The target is a DUF234 domain-containing protein from an unclassified Mesorhizobium.

Target sequence: MKLLQQFRSQSYELLNQLQHEFLIIRALDWLKERPAYGRVTRWTWHPTSTGTATEPDLLGCRGEVALISAEITTSANPDGVIDQRMRRTLHKLANMSGERFYFVASATMAARATTKVGKANYPITVVNLNSDMA

Starting nanobody, numbered sequentially like the target: QVQLVESGGGLVQAGGSLRLSCAASGFPISRYVMYWYRQAPGKEREWVAAINDKGDKTEYADSVKGRFTISRDNAKNTVYLQMNSLKPEDTAVYYCYVYVGREYWGQGTQVTVSA

Predicted starting complex, target first:
């Protein structure tokens, strides 16, 4: 049944978008504790694939100065395609301005990202948004 | 190990000028936004200025805009704050700040502006 397959595909896409947006909200909540957060006067939010490859998921600016650039991922495991995407995302983020954050939702993603950041000496802070869930 | 050391503070008459320096070690400032903050007696620490990693974009608190200039010398790994037309209200401890995996603050340098 083609209609059922279309519904399932649309439902999965909507759930992925909601999960990503939820993590962006949690990332903003985490960022409230950074001094730079209080200096931001404009937030730009790009939770979909409609932006260019050069735009971060979350950008905080004051005037012309980018103060915070962040990428957020819902991925749980850094295997295969996810690992390759992580490498590209960290490289992109390293070339952005401001305090740079990579937000993840699992300890395994955080560990892998931390290793990549360290090996490349990227100026990126890796944050596990689920580290608070004991 | 990341360290920030401010210098150049002192006593100056209103209308005068000072230049603060922030010598950084343990990381290359060329890859980070650098900030100046200040804390006046009895008040919360407030942001003063920011300069991006390339040095071509700067921002200032409204209270200092037009009088203060933030700059950087990446070869010396040092950030500066040129403070002109100083007012008694600028009296504070001035701090250099950076985020390199966590927050780092310098020890601060005292600026006192006499009437």
């Amino acid at each position: 049944m083609k209609l059922l397959q279309q519904f399932r595909s649309q439902s999965y896409e909507l759930l992925n978008q909601l999960q990503h947006e939820f993590l962006i909200i949690r990332a903003l909540d985490w960022l409230k504790e950074r001094p730079a957060y209080g200096r931001v006067t404009r937030w730009t939010w790009h939770p979909t694939s409609t932006g260019t490859a050069t735009e971060p998921d979350l950008l905080g600016c004051r005037g012309e100065v980018a103060l915070i650039s962040a990428e957020i991922t819902t991925s749980a495991n850094p295997d295969g395609v996810i690992d390759q995407r992580m490498r590209r995302t960290l490289h992109k983020l390293a070339n952005m301005s401001g305090e740079r954050f990579y937000f993840v939702a699992s300890a395994t993603m955080a560990a892998r990202a931390t290793t990549k950041v360290g090996k490349a000496n990227y100026p990126i802070t890796v944050v596990n948004l689920n580290s608070d869930m004991a | 190990q990341v360290q920030l050391v401010e210098s150049g503070g002192g006593l100056v008459q209103a209308g005068g000028s000072l230049r603060l320096s922030c010598a950084a070690s343990g990381f290359p400032i060329s890859r980070y936004v650098m900030y100046w903050y200040r804390q006046a007696p009895g008040k919360e620490r407030e942001w003063v200025a920011a300069i991006n990693d390339k040095g071509d974009k700067t921002e200032y608190a409204d209270s200092v805009k037009g009088r203060f200039t933030i700059s950087r010398d990446n070869a010396k790994n040092t950030v500066y704050l040129q403070m002109n037309s100083l007012k008694p209200e600028d009296t504070a401890v001035y701090y250099c700040y950076v985020y390199v995996g966590r927050e780092y603050w310098g020890q601060g340098t005292q600026v006192t502006v006499s009437a």

All structures and binding outcomes here are predicted from models of the complex, not measured.

## Substitutions across the CDRs

What does R31E/Y32W/E59L/G101S do to the starting nanobody?

Predicted affinity decreases sharply. Binder R31 and Y32 originally rest against target P123, while binder E59 lies along target R62, G63 and V65. The variant cannot be placed reliably, so the cause is unresolved, and the starting design remains the template.

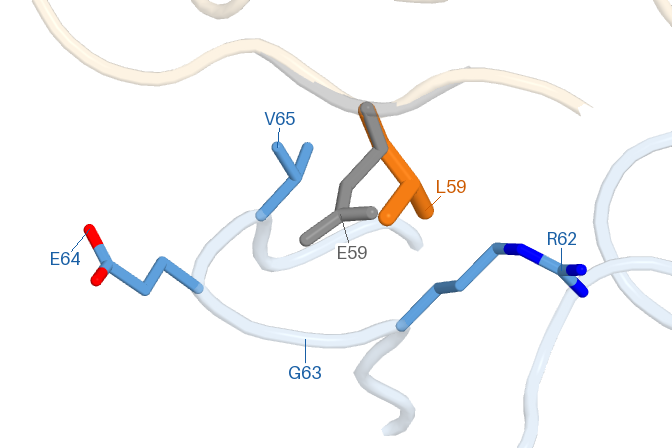
E59L overlaid on the earlier pose near target R62 to V65, with the old side chain gray, the new one orange and target residues blue. These views use one predicted model apiece and draw its polar contacts as dashes; the description keeps to bonds found in a majority of the models.

## CDR2 and CDR3 together

How does D53N/G55S/G101Q/R102G fare?

The modelled interface improves greatly, and this design becomes the template. Binder D53 only grazed the target, whereas N53 hydrogen bonds to the backbone of target M96 and G98. Binder Q101 gains a hydrogen bond to the backbone of target I124. Amides suit exposed backbone because they both donate and accept hydrogen bonds, though neither substitution is isolated here. Binder positions 55 and 102 make no lasting contact.

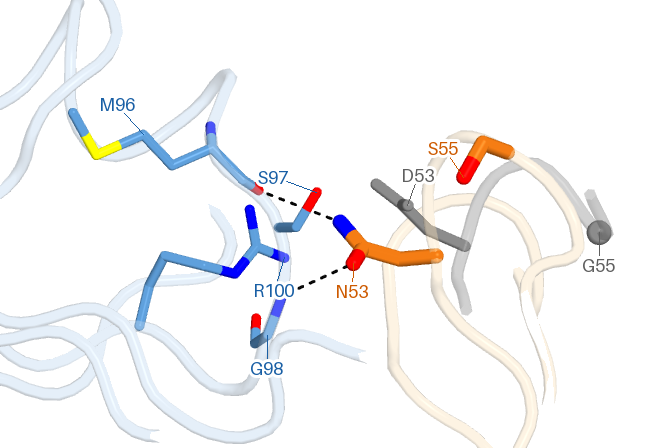
D53N and G55S near target M96, S97, G98 and R100.

## Basic residues in CDR3

What happens with R31S/Y32W/Y97K/Y99R?

This set is predicted to diminish binding severely. In the template, binder Y97 lies against target P35, and binder Y99 against target R34, E99, F101 and T125. Placing positive charges near target R34 may be unfavorable, but no dependable pose emerges to check this.

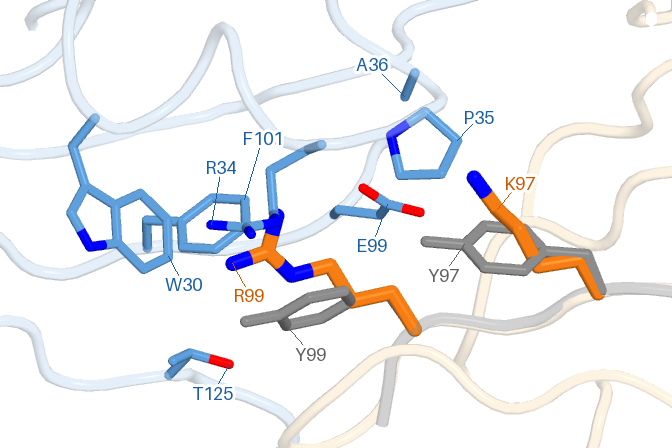
Y97K and Y99R overlaid on the earlier pose near target R34, P35, E99 and F101.

## An amide at position 59

Does E59Q alone make a difference?

It is predicted to destabilize the complex substantially. Binder Q59 keeps the contact with target V65 but loses R62 and G63, and the salt bridge from binder K57 to target E64 disappears. Glutamine is about the size of glutamate, so the negative charge probably matters, perhaps by attracting target R62.

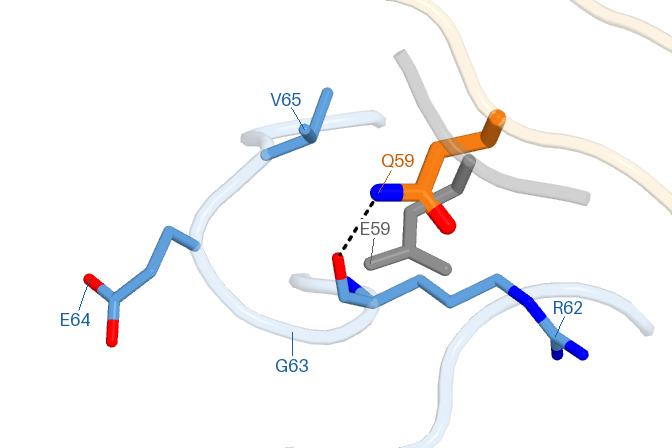
E59Q beside target R62, G63, E64 and V65.

## The CDR2 loop and position 99

What follows from N52T/N53P/K54I/Y99F?

The modelled interface deteriorates badly, leaving no trustworthy pose. Proline cannot donate the hydrogen bonds that binder N53 offers to target M96 and G98, and binder K54, which touches target S97, turns hydrophobic. Either could contribute, as could removing the hydroxyl of binder Y99.

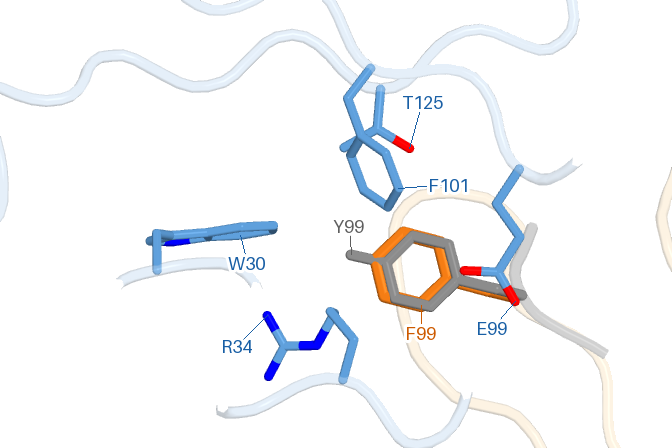
Y99F near target R34, E99, F101 and T125.

## Leucine in CDR1

What is the effect of Y32L?

It is predicted to boost binding, and the template now includes it. Binder L32 touches target P123 more lightly than tyrosine did, but binder F27 and V100 now settle against that proline, and binder Q101 gains a hydrogen bond to the backbone of target Y122. The smaller side chain seems to let its neighbors close in.

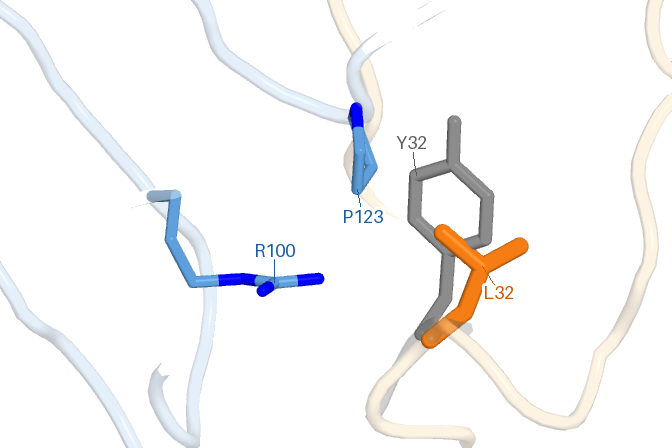
Y32L near target R100 and P123.

## Asparagine at position 99

How does the complex respond to Y99N?

Predicted affinity is essentially unchanged, so the template keeps tyrosine. Binder N99 gives up the ring's contacts with target R34 and F101 but hydrogen bonds to target E99 and T125. Elsewhere, binder Y37 gains a bond to the backbone of target P35, while binder Q101 loses its bond to target I124. Polar contacts apparently compensate for the missing ring.

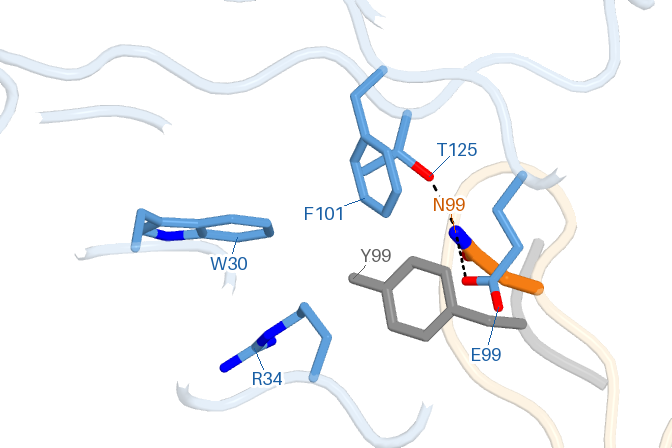
Y99N near target R34, E99, F101 and T125.

## Size and charge in CDR2

What comes of A50Y/N52R/K57D/Y99H?

Predicted affinity falls steeply, and the binder finds no convincing placement. K57D puts an acid where the binder formed a salt bridge with target E64, which could cause repulsion. Binder N52, hydrogen bonded to the backbone of target A66, is also replaced, so the blame cannot be narrowed down.

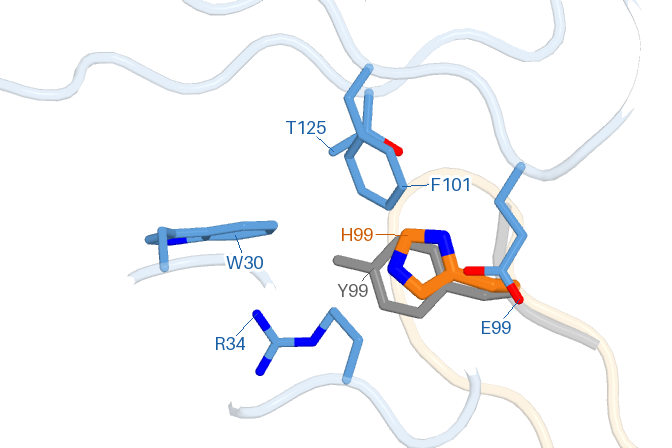
Y99H overlaid on the earlier pose near target R34, E99, F101 and T125.

## Around target P123 and E99

Where does F27W/L32G/T58Y/Y99D lead?

The modelled interface deteriorates greatly. Binder F27 and L32, both near target P123 in the template, change size considerably, and an aspartate arrives beside the acidic target E99. Poorer packing and charge repulsion are plausible, although the pose is too uncertain to confirm either.

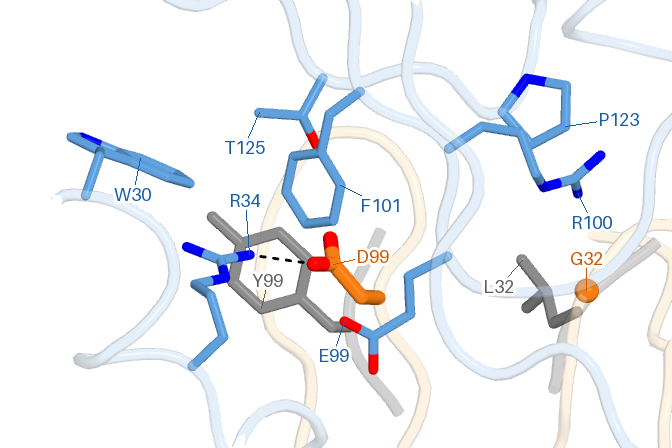
Y99D and L32G near target R34, E99, F101 and P123.

## Positions 52, 53, 99 and 101

What does N52T/N53P/Y99F/Q101N do?

It is predicted to destabilize the complex severely, with no reliable pose. In the template, binder N52, N53 and Q101 all hydrogen bond to target backbone, Q101 at Y122 and I124. Changing them together may remove too many anchors.

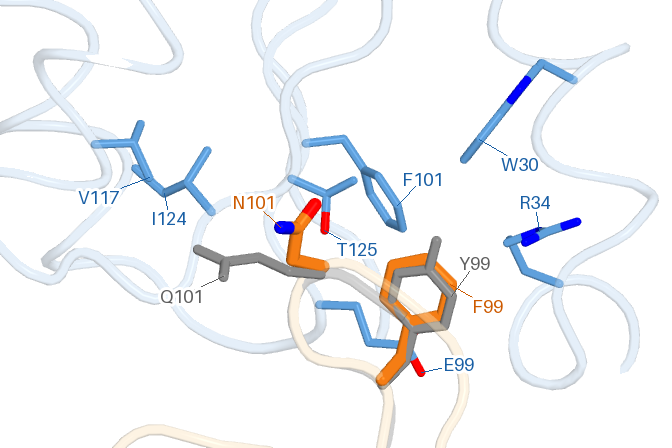
Y99F and Q101N near target E99, F101, I124 and T125.

## Position 53 and the CDR3 loop

And N53P/Y99F/V100I/Q101N?

Here too, predicted affinity decreases sharply and the placement is uncertain. Binder V100, which sits against target P123, grows slightly, while binder N52 is retained. Keeping N52 is therefore not enough when N53P, Y99F and Q101N recur.

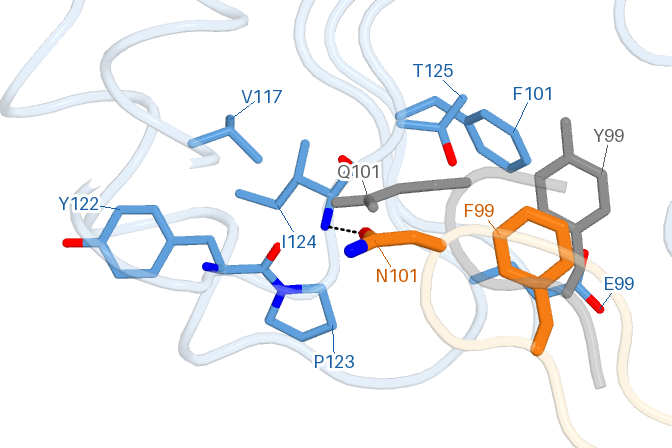
Y99F and Q101N near target E99, F101 and Y122 to T125.

## Larger side chains in CDR1 and CDR3

What is the result of R31Y/V33H/N52I/Y99R?

These substitutions are predicted to diminish binding greatly. Binder V33 fits against target G98, where histidine may be too bulky, and isoleucine cannot make a side-chain hydrogen bond to target A66 as asparagine can. Without a credible pose, these remain conjectures.

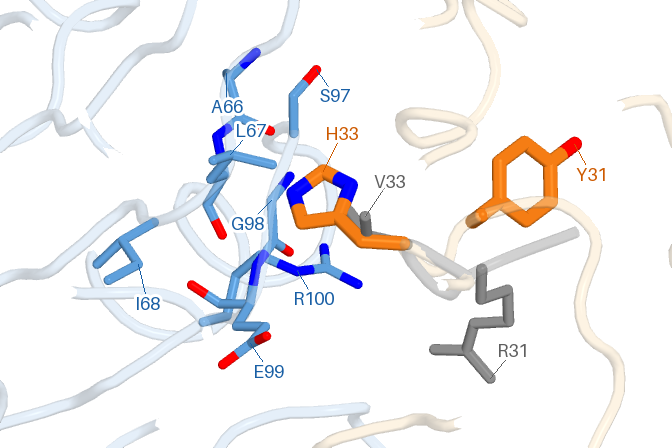
R31Y and V33H overlaid on the earlier pose near target L67, G98, E99 and R100.

## Glycine at position 55

Does S55G matter?

The modelled interface is about as good as before, and the template stands. Neither residue at binder position 55 holds a target contact. Binder N53 trades its hydrogen bond to target M96 for one to S97, with no evident net effect.

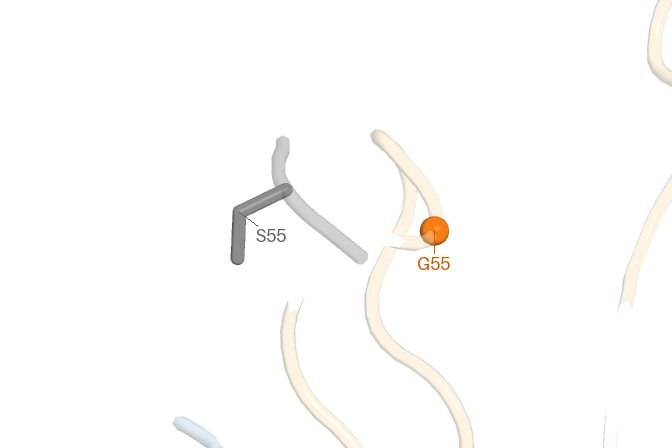
S55G, with the old binder overlaid on the new pose and no target residue close enough to draw.

## Revisiting earlier positions

How does P28S/N53D/S55G/G102R compare?

Predicted affinity holds roughly steady, and the template is retained. Binder position 53 loses its hydrogen bonds to target M96 and G98, while positions 28, 55 and 102 stay clear of the target. Of the D53N/G55S/G101Q/R102G set, only G101Q survives here, suggesting that it supplied much of that earlier gain.

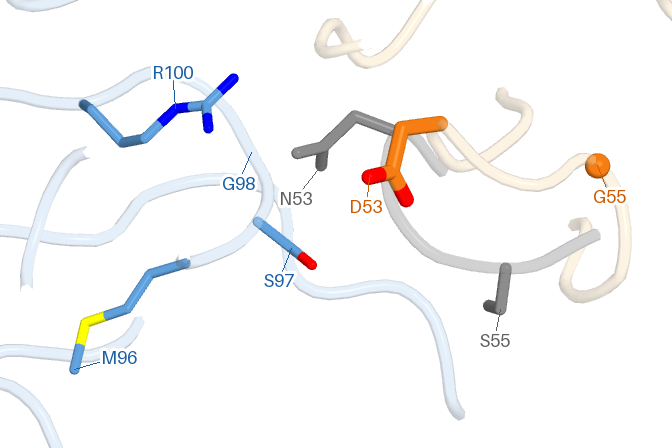
N53D and S55G near target M96, S97, G98 and R100.

## Replacing two tyrosines

What about Y35M/S55G/Y99N/G102R?

This combination is predicted to stabilize the complex, and it becomes the template. Binder M35 contacts target A36, where tyrosine had engaged L67 and E99. Binder Y97 now hydrogen bonds to target E99, binder N99 to target T125, and binder Y37 to the backbone of target P35. The other substitutions each appeared in neutral designs, so Y35M may be what helps, alone or with N99, but it is never tested singly.

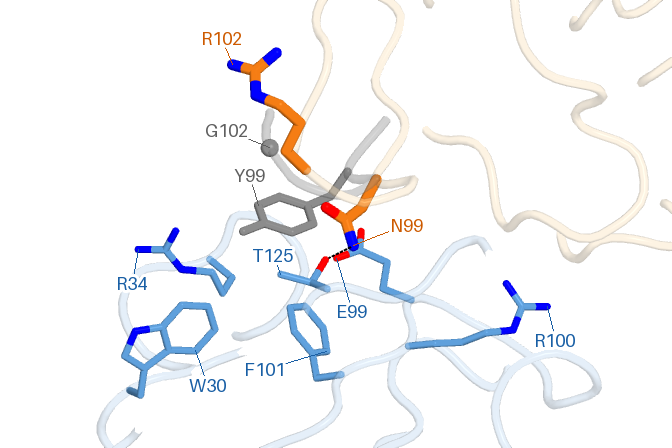
Y99N and G102R near target R34, E99, F101 and T125.

## Ring size and reach in CDR3

What changes with I29V/N99F/Q101N/E103D?

The modelled interface deteriorates markedly. Binder F99 contacts target R34 and F101 but cannot keep the hydrogen bond to T125. The shorter binder N101 loses target V117, Y122 and I124, whereas binder D103 preserves the salt bridge to target R34. The losses at 99 and 101 are the likeliest causes.

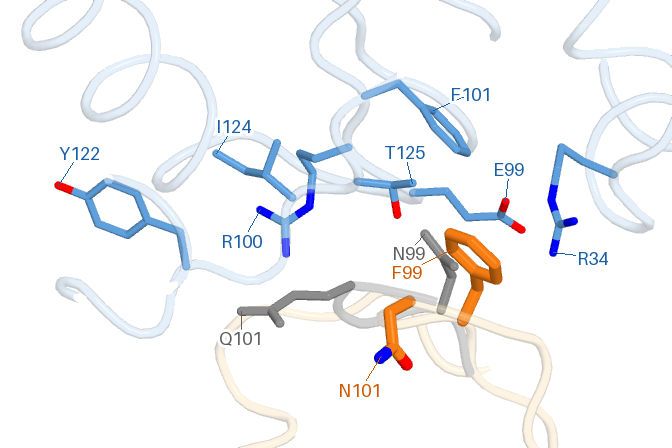
N99F and Q101N near target R34, E99, F101, I124 and T125.

## Glutamine at position 99

What does the extra methylene of N99Q do?

It is predicted to diminish binding drastically, and no dependable pose remains. Binder N99 touches target E99 and hydrogen bonds to T125, and a longer amide may miss that geometry. Size alone is an unlikely explanation, since tyrosine was accommodated in earlier templates.

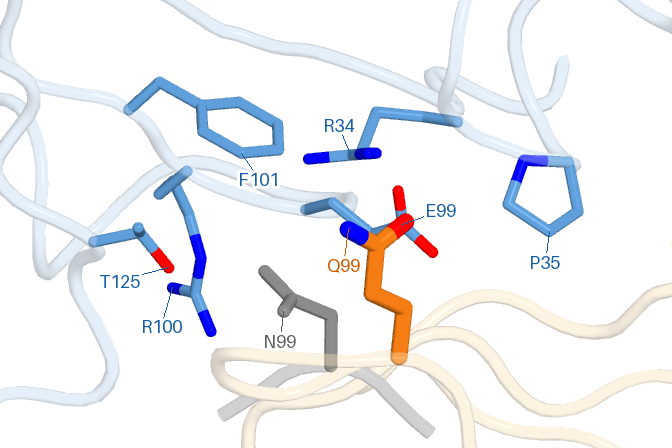
N99Q near target R34, E99, F101 and T125.

## Both CDR1 and CDR3

How does R31D/L32Y/Y97H/N99S turn out?

Predicted affinity decreases greatly, and the binder shifts on the target. Binder H97 loses the tyrosine's hold on target P35 and E99, while binder S99 hydrogen bonds to target E99 instead of T125. Binder V33, M35 and Y37 also leave their former partners, suggesting a broad loss of fit.

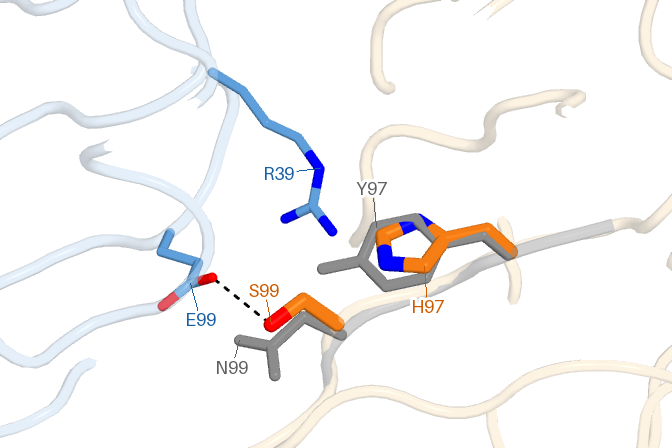
N99S and Y97H near target R39 and E99, with the old binder overlaid on the new pose.

## What the predictions favor

The best design carries Y32L/Y35M/D53N/Y99N/G101Q. Its modelled interface is confident, and it is predicted to bind far better than the starting nanobody.

Its sequence is: QVQLVESGGGLVQAGGSLRLSCAASGFPISRLVMMWYRQAPGKEREWVAAINNKGDKTEYADSVKGRFTISRDNAKNTVYLQMNSLKPEDTAVYYCYVNVQREYWGQGTQVTVSA

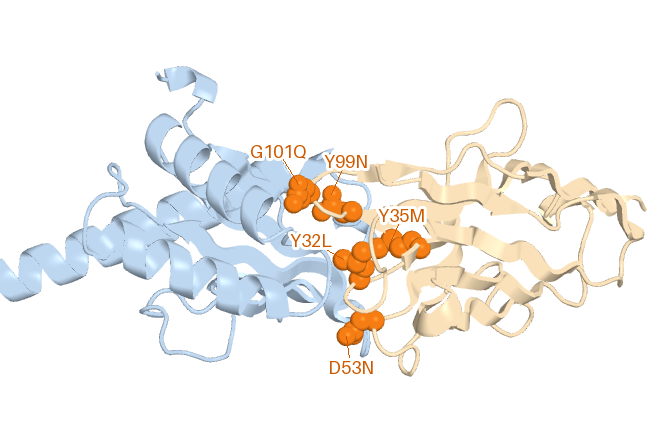
The whole final complex, with the target pale blue, the binder pale orange and side chains that differ from the start as orange spheres.

Around target P123, the predictions favor hydrophobic packing from binder F27, L32 and V100, with leucine preferred to tyrosine at 32. Binder Q101 supplies an amide long enough to reach the backbone of target Y122, while the CDR3 backbone hydrogen bonds to target I124 and T125.

Near target E99, the favored arrangement is binder Y97 with N99, alongside M35 against target A36, although tyrosine also serves at 99 in earlier templates. Binder Y37 and W105 meet target P35, binder V33 fits against target G98, and the backbone of binder R31 bonds to target R100.

The preferred charges are an acid at binder 103 for target R34, a base at binder 57 for target E64, and glutamate at binder 59 near target R62, which binder W47 also contacts. Binder positions 55 and 102 appear permissive, and 53 accepts asparagine or aspartate.

The clearest substitutions to avoid are E59Q and N99Q, each predicted to be very costly alone. Proline at 53, phenylalanine or a charged residue at 99, and asparagine at 101 appear only in poorly faring combinations, so the case against each is less certain.